Scientist: The target is an FkbM family methyltransferase from Acetobacteraceae, and the binder is a 78-residue minibinder.

Target sequence: MNIFRAIQQADPGFVPACIFDIGANVGQTHAQARFVYPKATIHSFEPVTATFEKLAEALAPYPHSFAHRLAFAARPGRALMQARPGGVMNRILDAPPANKAIPTEEVEVVTGETFCARHSIAEIGILKVDTEGHDLDVLVGFRDMLAARRIAYVEVECGISPRNLMHVPFARIADFMFAMGYGLFGLYPGGVHPQGYANLNTGKRERGIWYGNAVFVAEPWPEDAIPM

Starting binder: GEAEQKLKADVAQAVIDYKQRLKDAKDDLKEKLDAVAGSPDQHDHDVPHYEYQKKLNLAADLLEANTNIAIMKYRAAQ

Predicted structure:
Amino acid sequence: MNIFRAIQQADPGFVPACIFDIGANVGQTHAQARFVYPKATIHSFEPVTATFEKLAEALAPYPHSFAHRLAFAARPGRALMQARPGGVMNRILDAPPANKAIPTEEVEVVTGETFCARHSIAEIGILKVDTEGHDLDVLVGFRDMLAARRIAYVEVECGISPRNLMHVPFARIADFMFAMGYGLFGLYPGGVHPQGYANLNTGKRERGIWYGNAVFVAEPWPEDAIPM
Amino acid sequence: GEAEQKLKADVAQAVIDYKQRLKDAKDDLKEKLDAVAGSPDQHDHDVPHYEYQKKLNLAADLLEANTNIAIMKYRAAQ
């Protein structure tokens, strides 16, 4: 699902101040954003060195696209991260993995607040987050900008199935975002339940949504707006 | 003309790369499911399927990206 097209269609006058692509991998999200918003400034973030190099190569032809080898969290510092080449599930780790064959890297971690202050970024048009289970922690790092409504749209990959232990559940993400003054713009399925197990028992394929992309939009809540 | 042939070649290559990514993702899924076949933990069995879905989504996103790039190059040549 290209959420940039969905935003453009619903809000055709919207011009993003910039776009943040956190967990950019090899630049596929950047390509989606650039196609819809050809003039936008895009910041793409990928902390794993080998993946970052591919990201930087993909962005190099675009003068308003910037690749950063950084991770985001609620507190700045350094963290250990899985660093599988070509990995789609590399994530920040709490401790070294028990399996020593899993490659890791130490990565620099910033908050949204410290990165934006450092780069003189006052507003974000679209913030896209996909960090394989650390997504709420990333959003907490943007909390002052979110509370001030300086971020117009937020997309977060969320767990939908209660069996999904890989993502932060949608309910926890939504609770945080609603408290920041955001409404739900849309919820888009990202993957289905891994049915290889359910079909063996029932003869029927389970159709449940495993994870999805939730898009939140800043509520226009000036001091004189009608209360919800 | 030359622009049309370039577009056709670029789209054909994007499809070839997409098909290879699907094959690689399927092979990777099989390998990872084999590696956890003896585990009693349902989570260990769910993780390879989740990773497979992520790889399929990435492959589709890259097919779209490369096709759009080829179209933009063609339009710029007109």

Where do they meet?

Colleague: The binder's second helix lies across a site that includes the target's acidic D130, E132 and E157, its hydrophobic M89, M166, W210 and Y211, and a helical stretch from Q28 to F35. All structures and outcomes here are computed, with no experimental confirmation. We compare each variant with the reference, the best design so far.

Scientist: Is L58T worth making in the binder?

Colleague: Probably not; binding is predicted to fall. L58 rests against target Q28, whereas threonine only grazes target Q28 and V88. The shorter side chain probably cannot fill the space, so leucine stays.

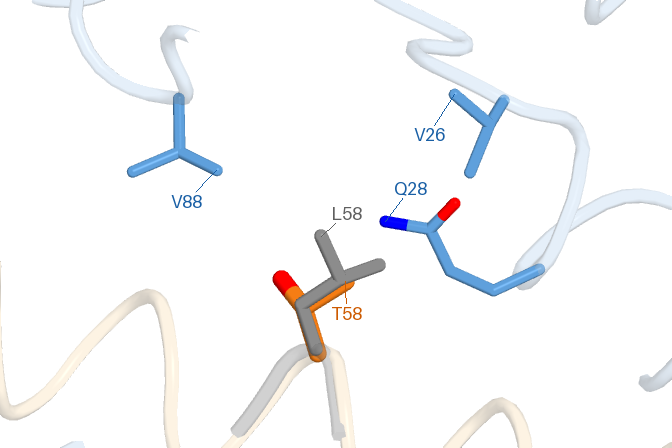
L58T is shown near target V26, Q28 and V88, with the old side chain gray, the new one orange and target residues blue. Only one of the repeated predictions is pictured each time, with dashes for its possible hydrogen bonds; some don't hold up in repeat predictions, and the text doesn't count them.

Scientist: Is H43F expected to enhance or reduce affinity?

Colleague: It is expected to do neither. Phenylalanine settles against target L165 and M166, which histidine hardly reaches, but binder V47 loses target M89. Those changes may cancel, and H43 stays.

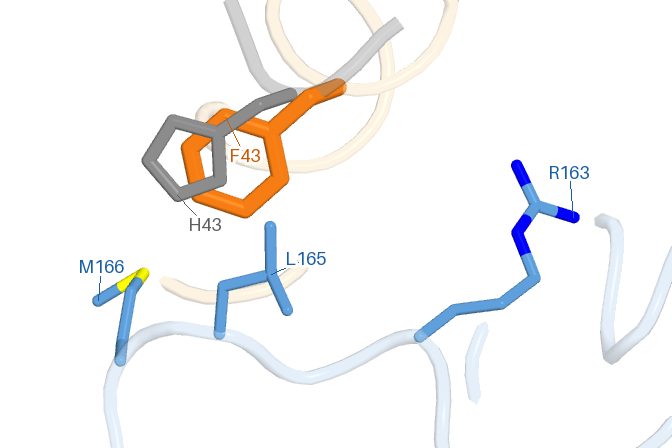
H43F is shown with target R163, L165 and M166.

Scientist: What is the binding outcome of H49R+K54R?

Colleague: No meaningful shift is predicted. Binder position 49 trades target P194 for N201. R54 keeps lysine's salt bridges to target D130, E132 and E157, suggesting that either positive side chain suits this cluster. Neither mutation is kept.

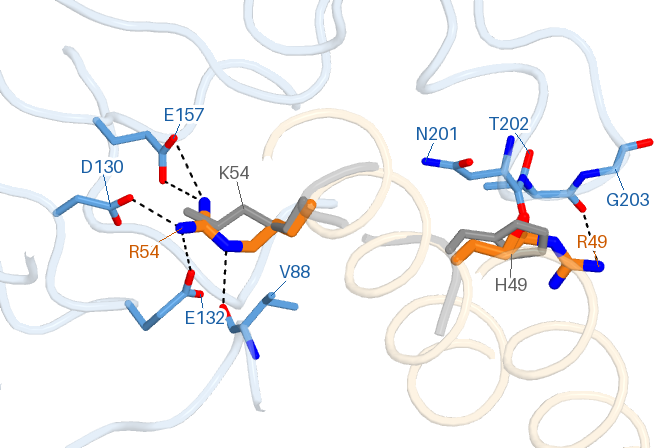
H49R+K54R is shown with target V88, D130, E132, E157 and N201.

Scientist: After P48A+N57D, does binding go down?

Colleague: No, it is predicted to go up, and this becomes the reference. Binder position 48 has no steady target contact either way. D57 keeps asparagine's hydrogen bond to target Y211, shifts the other from the backbone of target G190 to that of G191, and nestles against both partners. That points toward aspartate, though the pair cannot separate the two mutations.

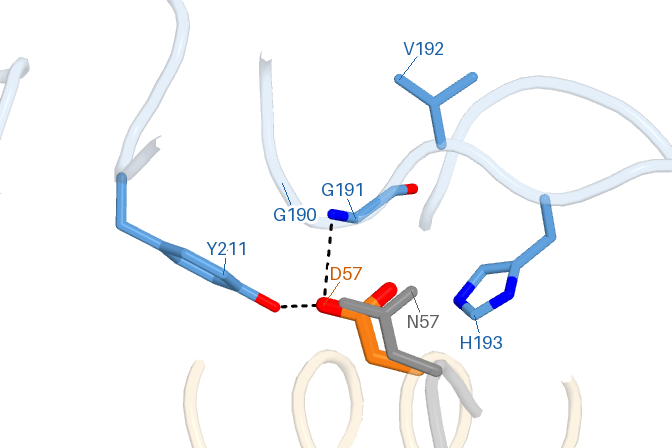
N57D is shown with target G190, G191 and Y211.

Scientist: Is it true that Y50M+E64D binds more poorly than the reference?

Colleague: No, it is predicted to bind more strongly, and both mutations carry forward. M50 gives up tyrosine's hydrogen bonds to target E132 and H167 and lies among target N164, M166, W210 and Y211. The shorter D64 loses target N2 and a salt bridge to R5, but hydrogen-bonds to target Q32. Flexible methionine may fit better, although either mutation could be responsible.

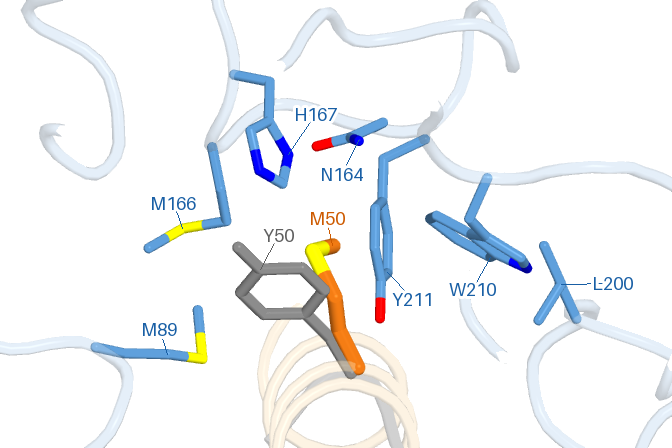
Y50M is shown with target N164, M166, H167, W210 and Y211.

Scientist: Should M50F+A65W bind worse than the reference?

Colleague: Yes, it is predicted to be far worse, and is dropped. The variant cannot be placed reliably, so its contacts are unknown. In the reference, A65 sits against target Q28, where tryptophan may be too bulky, but phenylalanine could also contribute.

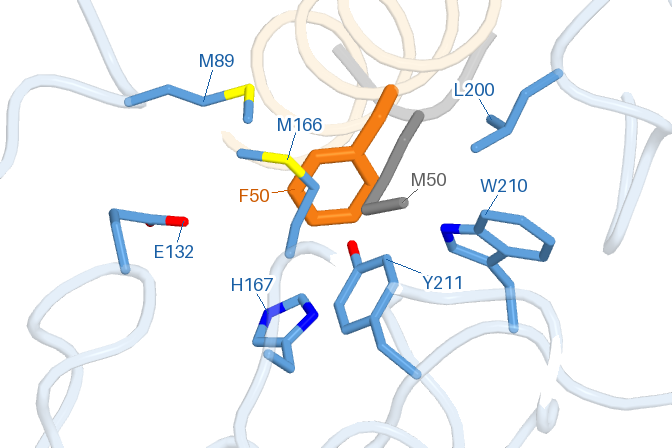
M50F is shown with target M89, M166, W210 and Y211.

Scientist: Is K54Y+L62T worth making?

Colleague: Probably not; binding is predicted to fall sharply. Y54 hydrogen-bonds to target E132 but cannot form lysine's salt bridges, while T62 largely loses leucine's contact with target Q28. Leaving the acidic cluster without a positive partner is a plausible cause, though it is not isolated. K54 and L62 stay.

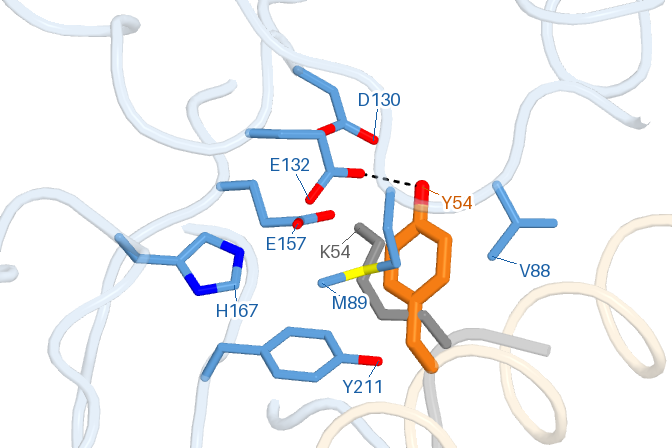
K54Y is shown with target D130, E132, E157 and Y211.

Scientist: Is D57N expected to enhance or reduce affinity?

Colleague: It is expected to reduce it. Asparagine retains the hydrogen bond to target Y211 but loses the one to the target's G191 backbone. Because A48 remains, this reversal shows that aspartate itself helps in the predictions, perhaps as a stronger hydrogen-bond acceptor. D57 stays.

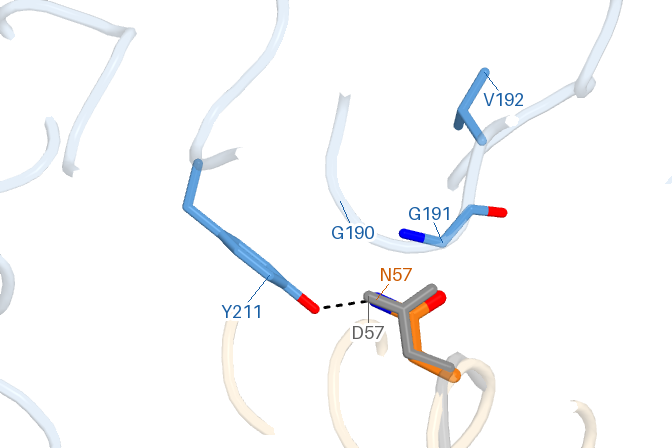
D57N is shown with target G190, G191, V192 and Y211.

Scientist: What does N68L do to binding?

Colleague: An improvement is predicted, making this the reference. Asparagine touches target F35, while leucine lies against both Q32 and F35. Elsewhere, binder H43 gains contact with target L165. A nonpolar side chain probably suits the target's aromatic ring better than an amide does.

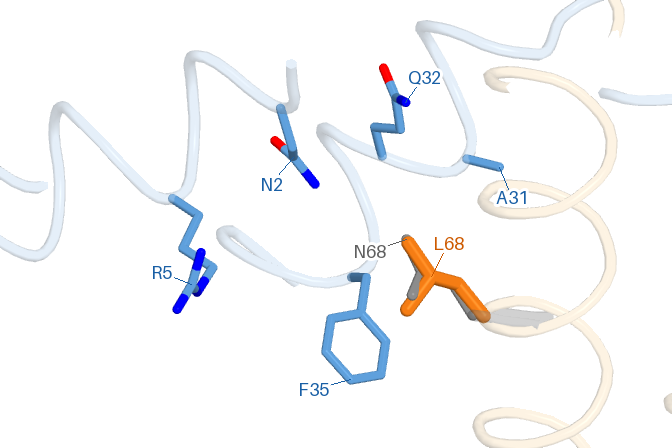
N68L is shown with target Q32 and F35.

Scientist: Does binding drop after H43N?

Colleague: No, it is predicted to stay level, so H43 remains. Histidine and asparagine both lean on target L165. Together with the phenylalanine result, this suggests a tolerant position.

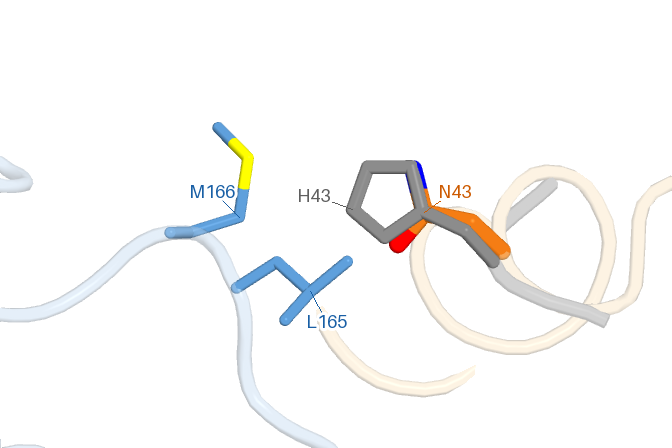
H43N is shown with target L165 and M166.

Scientist: Does L58F+A65I bind more poorly than the reference?

Colleague: Yes, much more poorly in the prediction, so neither is kept. F58 still meets target Q28, while I65 touches target A31 and Q32 in place of alanine's Q28. Binder D61 and L62 lose target Q28, and binder K55 loses target V88. Extra bulk at either position may push the helix out of place.

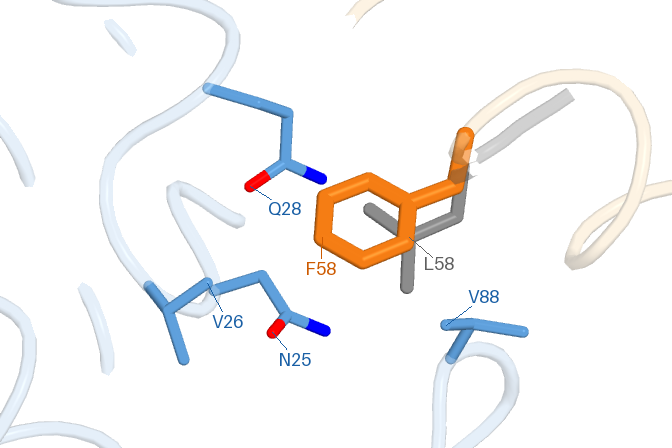
L58F is shown with target N25, V26, Q28 and V88.

Scientist: In deciding what to keep, should we expect Q42R to bind worse?

Colleague: No, it is expected to bind about the same, and Q42 stays. Glutamine only brushes target R163. Arginine makes fuller contact but brings two positive charges together, which may offset any benefit.

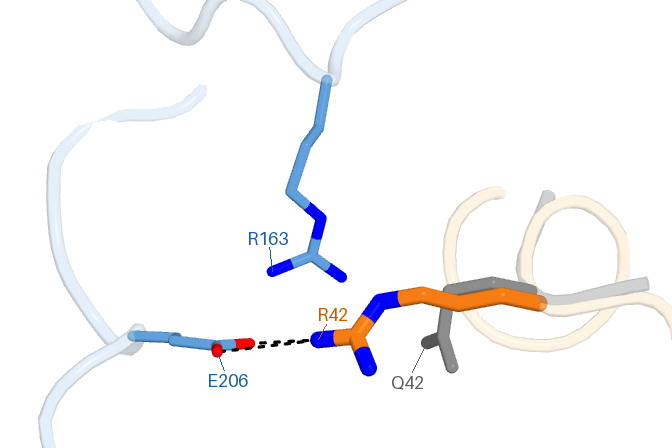
Q42R is shown with target R163 and E206.

Scientist: Would E51V+L68W be worthwhile?

Colleague: Probably not; a large fall in binding is predicted. V51 scarcely reaches target M89, where glutamate rests. W68 keeps target F35 but exchanges Q32 for R5, and binder I71 and M72 lose target F35 and R34, respectively. Tryptophan may crowd its neighbours, though valine could share the blame. The reference stands.

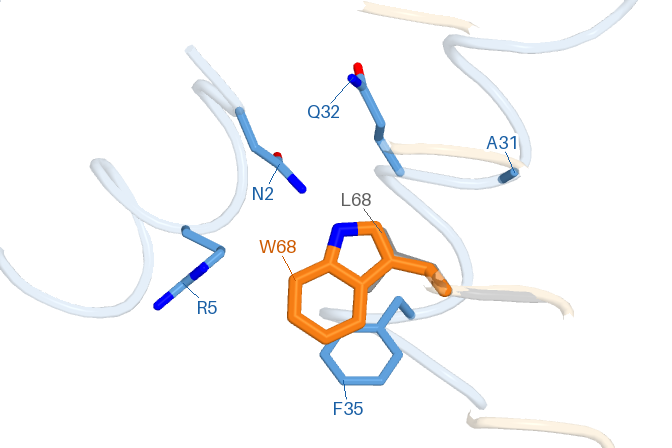
L68W is shown with target R5, Q32 and F35.

Scientist: Is L68E expected to raise or lower affinity?

Colleague: It is expected to lower it. Glutamate keeps leucine's contacts with target Q32 and F35, and adds a hydrogen bond to target N2 and a salt bridge to R5. The contacts alone do not explain the loss; stripping water from a charge beside an aromatic ring may cost more than those bonds return. L68 stays.

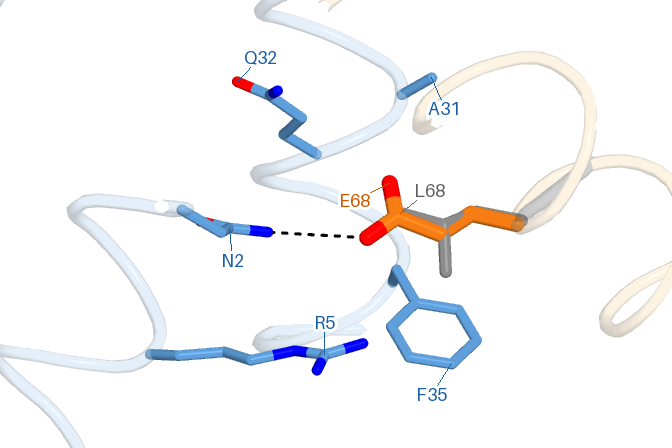
L68E is shown with target N2, R5, Q32 and F35.

Scientist: What is the outcome of M50I?

Colleague: No meaningful shift in binding is predicted. Isoleucine keeps target N164 and W210, and exchanges target M166 for M89 and Y211. This patch seems to accept either aliphatic shape, and M50 remains.

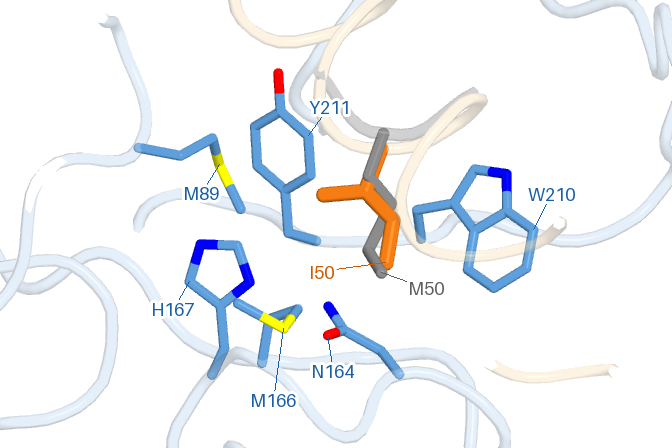
M50I is shown with target M89, N164, M166, W210 and Y211.

Scientist: After L58H+L68F, does binding go down?

Colleague: Yes, it is predicted to go down steeply, so both leucines stay. No trustworthy bound arrangement emerges to explain why. A polar ring against target Q28 or a larger one against target Q32 and F35 might fit poorly.

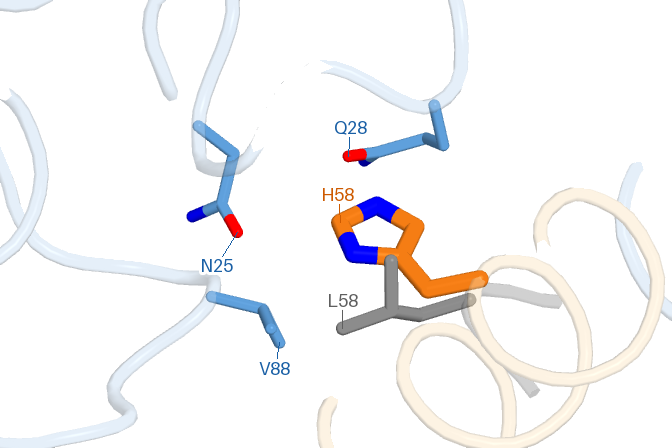
L58H is shown with target N25, Q28 and V88.

Scientist: Is it true that K54T+D57L binds more weakly than the reference?

Colleague: Yes, it is predicted to be far weaker, and is set aside. Its placement is uncertain, but threonine cannot make lysine's salt bridges, and leucine's side chain cannot make aspartate's hydrogen bonds to target G191 and Y211. Either loss could matter.

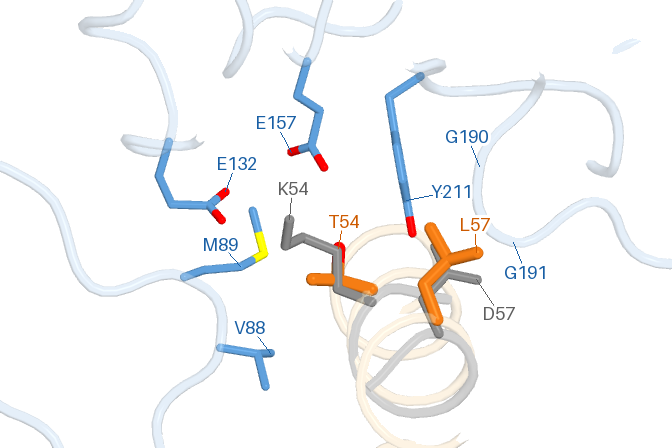
K54T+D57L is laid onto the earlier design's pose, with target E132, E157, G191 and Y211.

Scientist: Should D57V+A65T bind worse than the reference?

Colleague: Yes, far worse according to the prediction, so neither is kept. V57 loses the hydrogen bonds to target G191 and Y211, and binder K54 loses its salt bridge to target D130. T65 keeps alanine's contact with target Q28 and adds a hydrogen bond to its backbone. Losing aspartate probably hurts, as with D57N, but threonine may contribute.

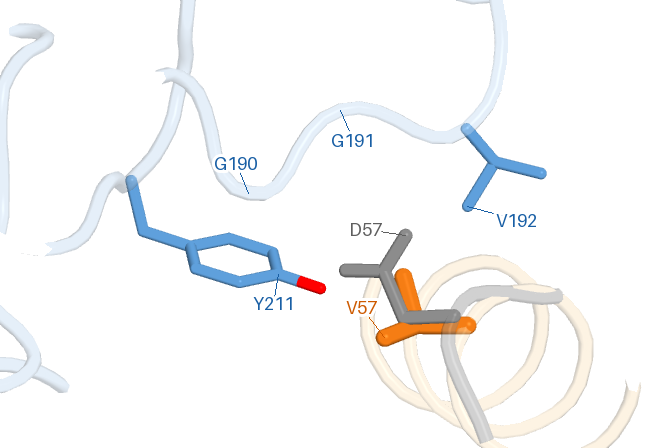
D57V is shown with target G190, G191, V192 and Y211.

Scientist: Which design is best overall?

Colleague: The one carrying P48A+Y50M+N57D+E64D+N68L. It is predicted to bind far better than the start, with a confidently modelled interface.

Final binder: GEAEQKLKADVAQAVIDYKQRLKDAKDDLKEKLDAVAGSPDQHDHDVAHMEYQKKLDLAADLLDANTLIAIMKYRAAQ

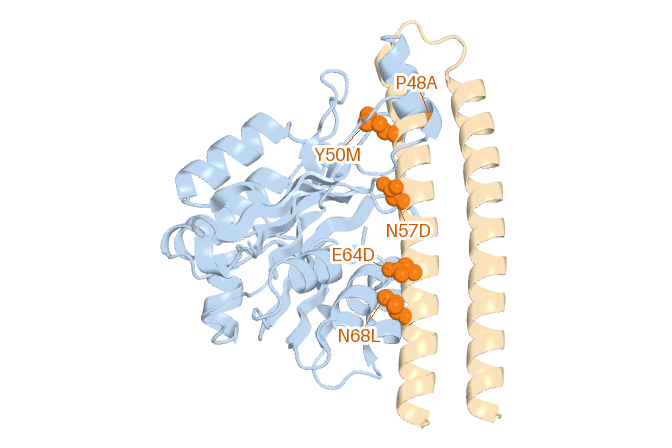
The whole final complex is shown with the target pale blue, the binder pale orange and side chains that differ from the start as orange spheres.

Scientist: What does this target want from a binder?

Colleague: The predictions favor a helix with a positive side chain at 54, facing target D130, E132 and E157, and aspartate at 57, bonding to target G191 and Y211. Around these, they favor moderate hydrophobic side chains: methionine or isoleucine at 50 by target W210, leucine at 58 by target Q28, and leucine at 68 by target F35. Binder A48 and D64 are carried along without separate evidence, while positions 42 and 43 seem tolerant.

In the binder, the predictions argue against asparagine at 57, threonine at 58, and asparagine or glutamate at 68. Removing the charge at 54, enlarging A65, or putting rings at 58 or 68 also looks unfavorable, though that evidence comes only from paired mutations.